# Mutations in a minibinder against a deazaflavin-dependent oxidoreductase

The target, a nitroreductase family deazaflavin-dependent oxidoreductase from the Terrabacteria group, had the sequence: MRRKWLWLLKNTLNRVTIRAARSGHGPFSLVRHVGRKSGKTYETPIMVARVPEGFIAELTYGEDVNWYRNIVAAGRCELLVDGQWHQVSAIEPYPSAAGRDAFGYPAKLVLQVLQRHEFRLLRTG

The starting 86-residue binder had the sequence: QSSVSRRKFREYVLFFRLAIPLAYLLRREIKRRGFSAEEVEELRRYVNGMDDDDDDDNIANPMLSFALEFAEHFERNGLPLLALLA

Folding the sequences together gives this model.
Amino acid sequence: MRRKWLWLLKNTLNRVTIRAARSGHGPFSLVRHVGRKSGKTYETPIMVARVPEGFIAELTYGEDVNWYRNIVAAGRCELLVDGQWHQVSAIEPYPSAAGRDAFGYPAKLVLQVLQRHEFRLLRTG
Amino acid sequence: QSSVSRRKFREYVLFFRLAIPLAYLLRREIKRRGFSAEEVEELRRYVNGMDDDDDDDNIANPMLSFALEFAEHFERNGLPLLALLA
């Protein structure tokens, strides 16, 4: 198909991104989620901010992304942050301004300029 | 309140410094191949793991997601404050 070049790029970048996340390098975390149809376990690189209650995720393209749909369907997930796995027990809405603040600069500036307002708390415990 | 640590600051700076050139390359490639607006939206859904037909191996990638967001932003608004990170 016309997107084979993007498939190659995406797969290459995912290998690098996931490897970096597992080693604790870079701004990437891994969300471990179970496919709502397949039952298979997937690990998807995402970027989160740390707060006392757990972690904040930004939904760049809203709620319809597969990893988010999967964790909502399960009501839980596991999250690898800085080389450590965390158990996420709840997924909750989070206020937009607080979500951008949780990321801090320089990410906060990017999120402001791109007008990102969809944030969720991945509550640990 | 401590915000992002100095290590996380440097990591985000590097991430965005790589995503911006990638955005220019993606924009150029999309134009060179003559993708329609509908085809660009399909690419965006693919990159973000929004394939509704199943929950298979279509794993989102955050670098590509932000690169496409930057490309759209640049198209609509020219060079934004994000050029300061380059």

The site comprised the target's N-terminal helix, the patch formed by P27, F28 and M47, the strand around T44, the segment from T60 to N66, and the stretch from Y105 to R116. All structures were modeled, and every effect on binding is a prediction drawn from them. Each design was compared with the baseline, the best design up to that point.

## The helical contacts

F16G, in the binder's first helix, produced looser predicted binding than the starting baseline. F16 had rested against target P106, A107 and V110, whereas glycine made no lasting contact. The likely costs were an uncovered hydrophobic patch and a less stable helix.

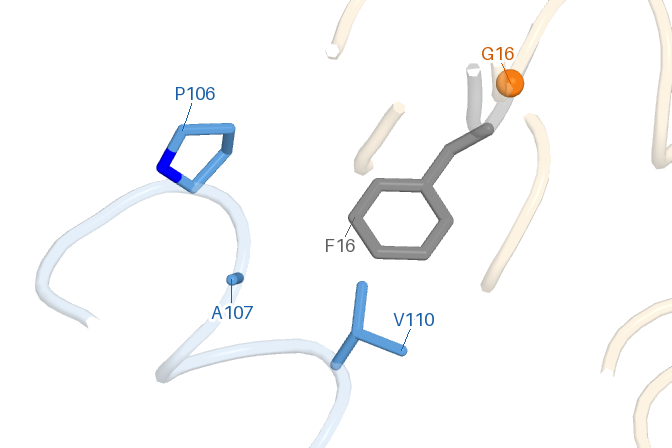
F16G beside target P106, A107 and V110, with the old side chain gray, the new one orange and target residues blue. These views use one predicted model apiece and draw its polar contacts as dashes; some don't hold up in repeat predictions, and the text doesn't count them.

The variant carrying Y46T and L64D was predicted to bind far worse. In the baseline, binder Y46 lay against target R3, L6, W7 and K10, and binder L64 against target L6, L9, K10 and L13. The variant could not be placed reliably on the target. Shrinking one side chain and charging the other plausibly disrupted their shared hydrophobic contact, although their effects were not separated.

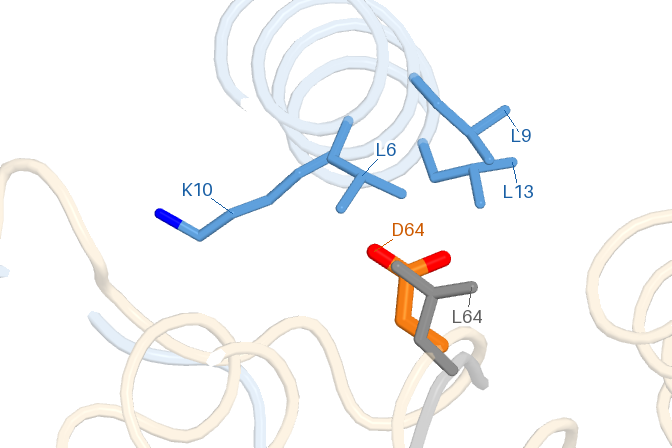
L64D with target L6, L9, K10 and L13.

With E39G, in the second helix, predicted binding worsened. The salt bridge from binder E39 to target R2 disappeared, as did the nearby contact of binder F35 with target W5. Both the missing charge pair and glycine's flexibility may have contributed.

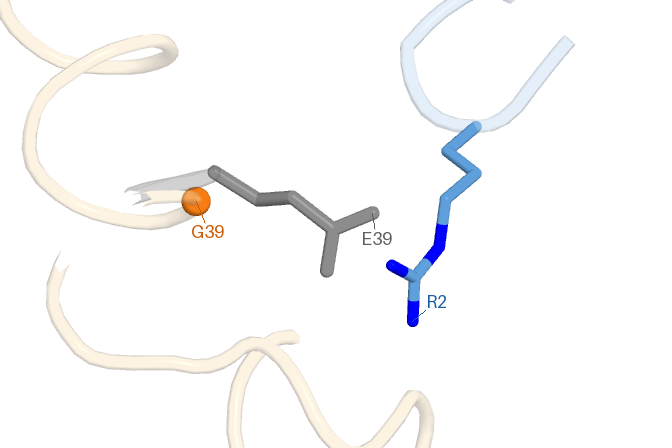
E39G with target R2.

Y46R alone sharply lowered the predicted affinity, and no dependable bound arrangement emerged. The mutation replaced an aromatic ring with a positive charge beside target R3 and K10, so repulsion probably compounded poorer packing against target L6 and W7.

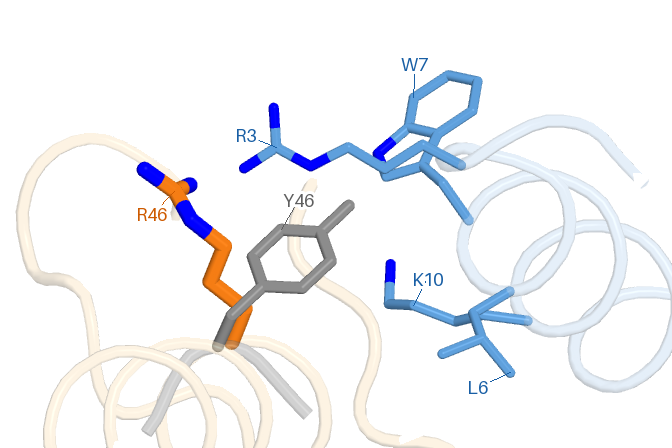
Y46R with target R3, L6, W7 and K10.

Modeled binding was diminished by E39T and Y46W together. Binder W46 still met target L6, W7 and K10, but no longer R3. Binder T39 only grazed target R2, whose salt bridge passed to binder E42. An aromatic ring at position 46 appeared compatible with the interface, but the loss could not be assigned to either mutation.

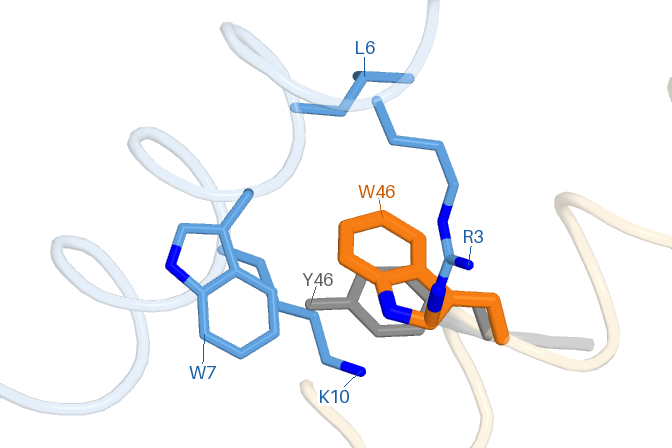
Y46W with target R3, L6, W7 and K10.

## The loops and the N-terminal region

G49H with D53Y, in the binder's long loop, produced looser predicted binding. H49 retained the backbone hydrogen bonds that glycine had made to target N66, and neither residue at position 53 held a steady contact. The contacts therefore did not explain the decline.

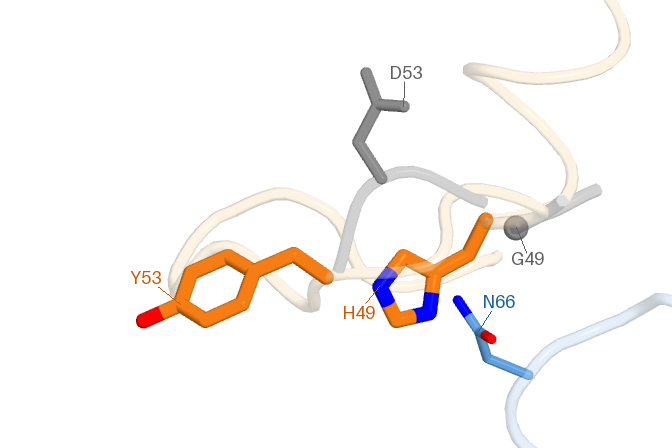
G49H and D53Y, with target N66.

The variant combining S3F and F35Y was predicted to bind better and became the baseline. Binder S3 had made no stable contact, whereas F3 lay against target Y105. Binder F35 had packed against target R2 and W5, and tyrosine, with its added hydroxyl, hydrogen-bonded to W5 and the R2 backbone. Either the aromatic pairing or the new polar bonds could account for the gain.

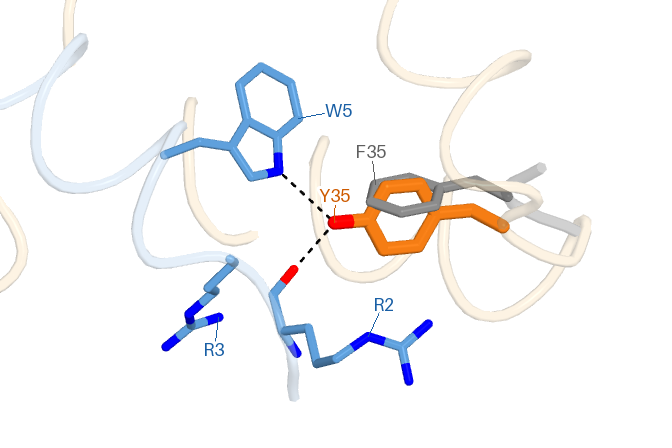
F35Y with target R2, R3 and W5.

With R7N, predicted binding held. In the new baseline, binder R7 only brushed target G24 and H25. Asparagine formed a hydrogen bond to the backbone of target Y105, while binder Q1 lost contact with that residue, suggesting an even exchange. The mutation was not retained.

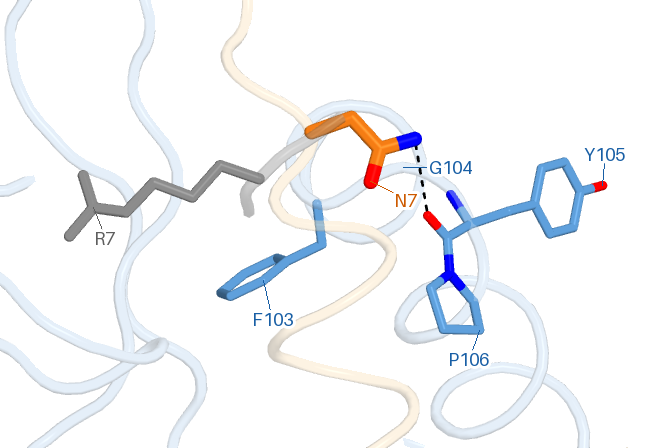
R7N with target F103, G104, Y105 and P106, the old binder overlaid on the new pose.

E11K neither raised nor lowered the predicted affinity and was set aside. Lysine preserved the contacts with target G26, reached P27 and formed a salt bridge with target D82. Binder K8 lost its own bridge to D82, so the charge pair seemed merely to have changed hands.

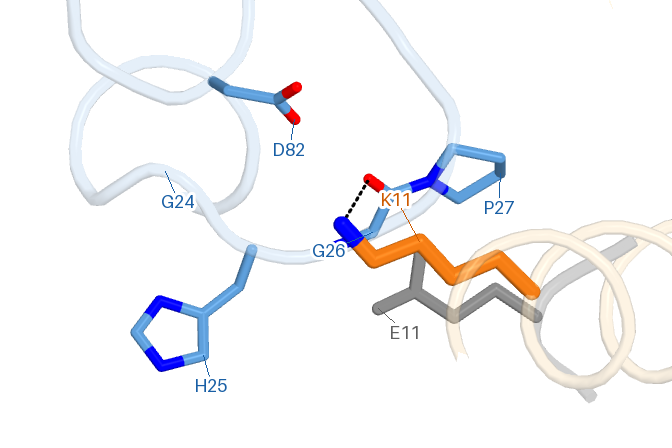
E11K with target G24, H25, G26, P27 and D82.

Modeled binding was essentially unaffected by D56E, which was also set aside. Binder D56 had scarcely reached target Y42. The longer glutamate lay against target G35, K37 and Y42, hydrogen-bonded along the R36–S38 loop and formed a salt bridge with R36. The cost of desolvating and ordering these polar groups may have canceled their benefit.

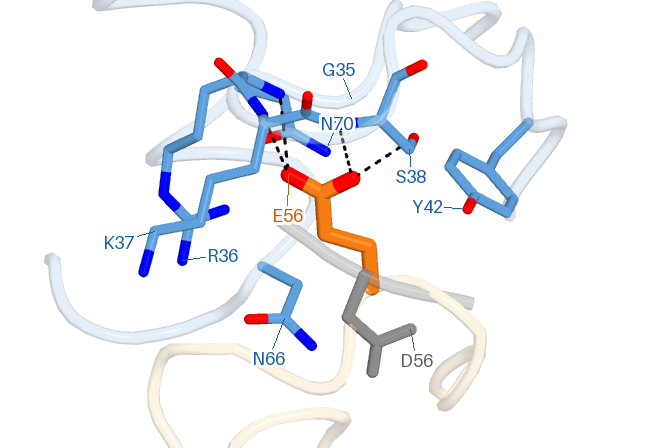
D56E with target G35, R36, K37, S38 and Y42.

A60P produced tighter predicted binding and joined S3F and F35Y in the baseline. Alanine had been only marginally in contact with target N14, T44 and P45, whereas proline settled against T44. Binder N61 gained a hydrogen bond to the backbone of target L13, and binder D54 gained bonds to target S38 and Y42. Proline restricts the backbone and may have held the loop in a shape suited to the site.

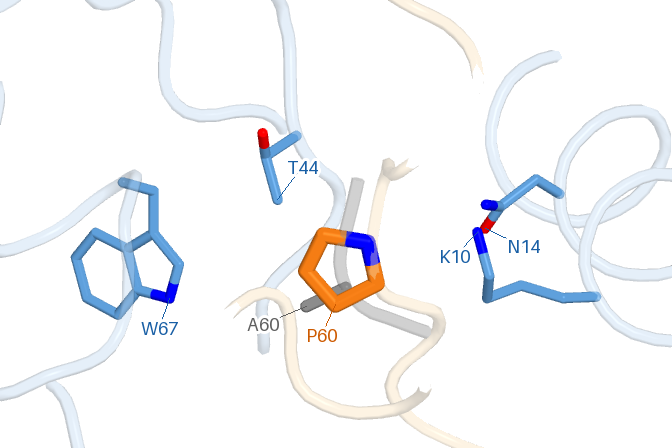
A60P with target K10, N14, T44 and W67.

## Around the target's N-terminus and central surface

The variant carrying R33Q and L43M was predicted to bind worse. Glutamine removed a positive charge near target R2 but gave up the contact of binder R33 with target W5. Binder L43 had met target M1 and L6, whereas methionine met R3, W5 and L6. Binder Y35 and E39 also left target M1, and this rearrangement may have outweighed any electrostatic relief.

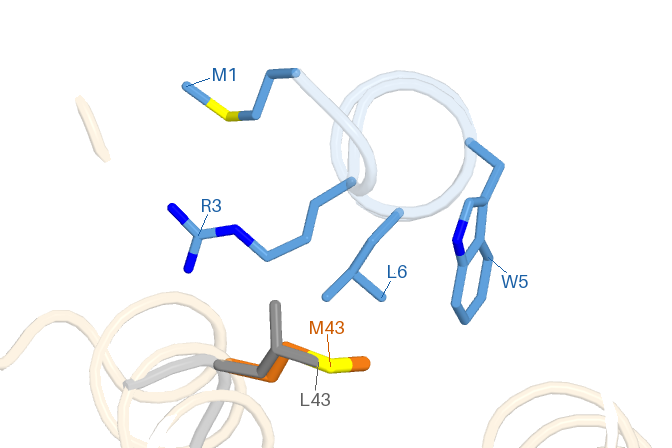
L43M with target M1, R3, W5 and L6.

With E11L and R33S, predicted binding worsened greatly. Binder L11 still touched target G26 but lacked the hydrogen bond to its backbone. Binder S33 barely reached target R2, and both it and binder I30 were out of contact with target W5. Reduced cover of that tryptophan was one possible cause, though neither mutation was tested alone.

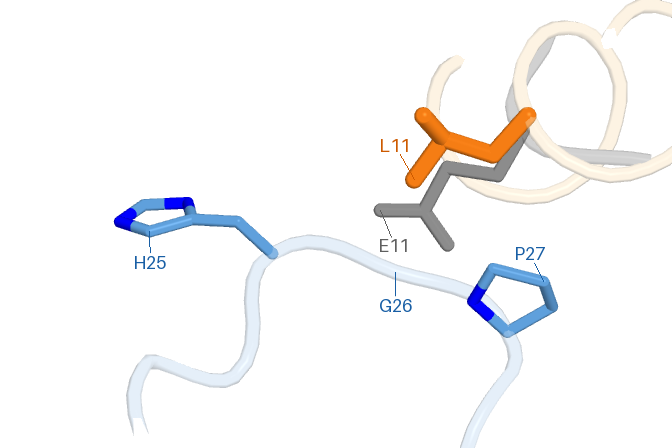
E11L with target H25, G26 and P27.

R33Q paired with F70M left the predicted affinity about level, and the baseline was kept. Binder Q33 only skimmed target W5, while M70 reached target L114 from a position that had no stable contact in this baseline. The contrast with the earlier R33Q design suggested that L43M had been harmful, that F70M compensated here, or both.

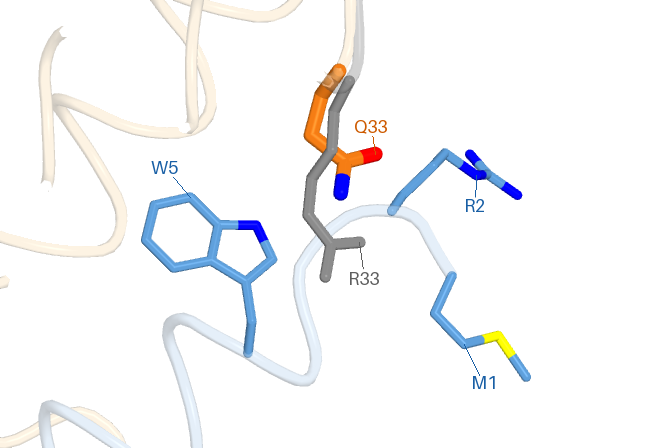
R33Q with target M1, R2 and W5.

Modeled binding was greatly diminished by I59E. Glutamate kept the backbone hydrogen bonds to target K10 and N14 but lost isoleucine's packing against target T44, and binder N61 lost its bond to the backbone of target L13. The position appeared to need a nonpolar side chain, perhaps also because target E43 lies near enough to disfavor an acid.

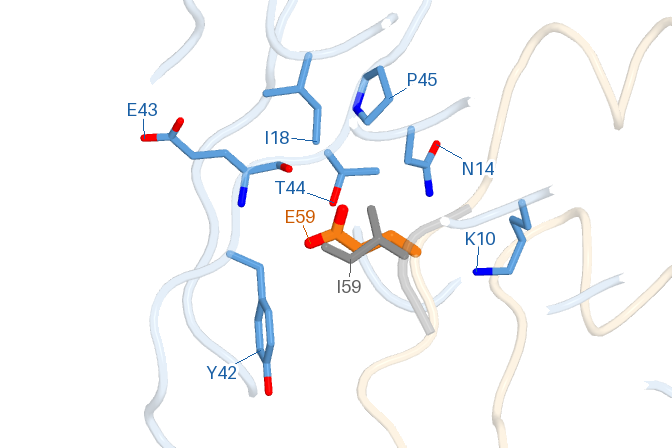
I59E with target K10, N14, E43, T44 and P45.

F9Y with R44K produced equivalent predicted binding, and neither was carried forward. Binder Y9 met target P106 as phenylalanine had, and binder K44 met target Y61 as arginine had. Both conservative mutations preserved the character of their contacts.

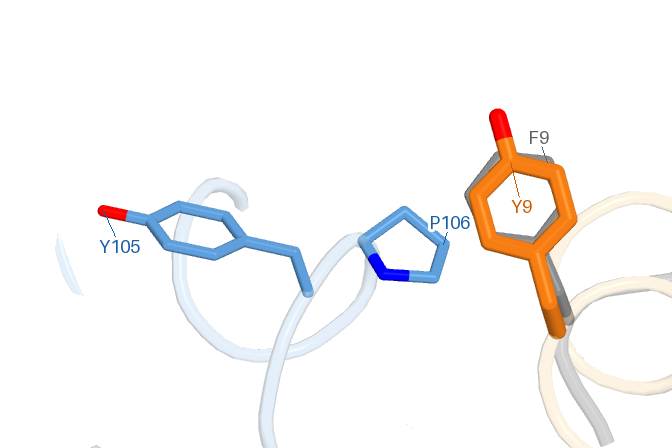
F9Y with target Y105 and P106.

The variant carrying E11A and D53E was predicted to bind no differently, leaving the baseline unchanged. Binder A11 touched target G26 without the hydrogen bond, and binder position 53 traded a marginal contact with target N66 for one with K37. The bond to G26 thus seemed dispensable, and its loss alone was unlikely to explain the result for E11L with R33S.

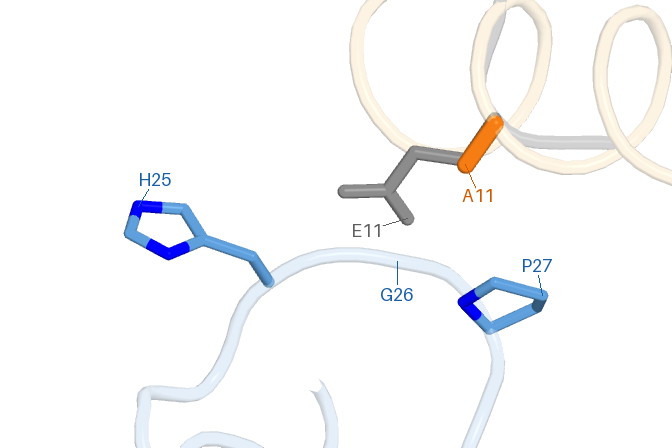
E11A with target H25, G26 and P27.

## The interface as a whole

The best design carried S3F, F35Y and A60P. It was predicted to bind far better than the starting binder, with a confidently modeled interface.

Its sequence was: QSFVSRRKFREYVLFFRLAIPLAYLLRREIKRRGYSAEEVEELRRYVNGMDDDDDDDNIPNPMLSFALEFAEHFERNGLPLLALLA

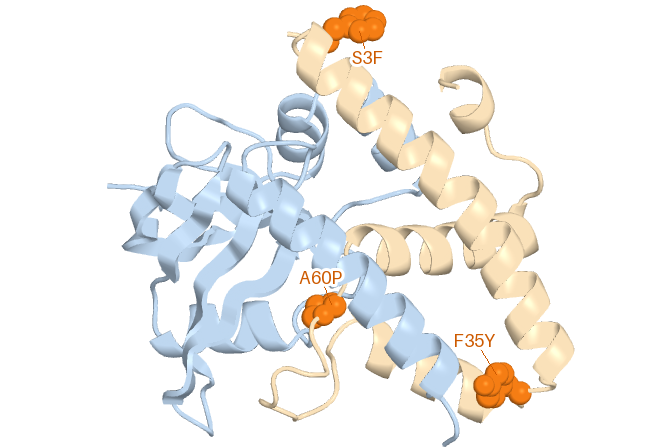
The final complex, with the target pale blue, the binder pale orange and the side chains that differ from the start as orange spheres.

The predictions favored hydrophobic cover of the target's N-terminal helix, with an aromatic residue, preferably the original tyrosine, at binder position 46 and leucine retained at 64. They also favored a bulky nonpolar side chain at binder position 16 against target A107 and V110, and isoleucine at 59 followed by proline at 60 against target T44. Binder F3 beside target Y105 and binder Y35 beside target R2 and W5 were favored as a pair. Binder Y12, F15 and P62 covered the patch around target P27, F28 and M47, but were never mutated.

The predictions argued against arginine at binder position 46, glutamate at 59 and glycine at 16 or 39. They also disfavored, with less certain attribution, aspartate at 64, serine at 33 and methionine at 43. Binder positions 7, 11 and 56 tolerated some substitutions, but new hydrogen bonds and salt bridges there brought no predicted gain.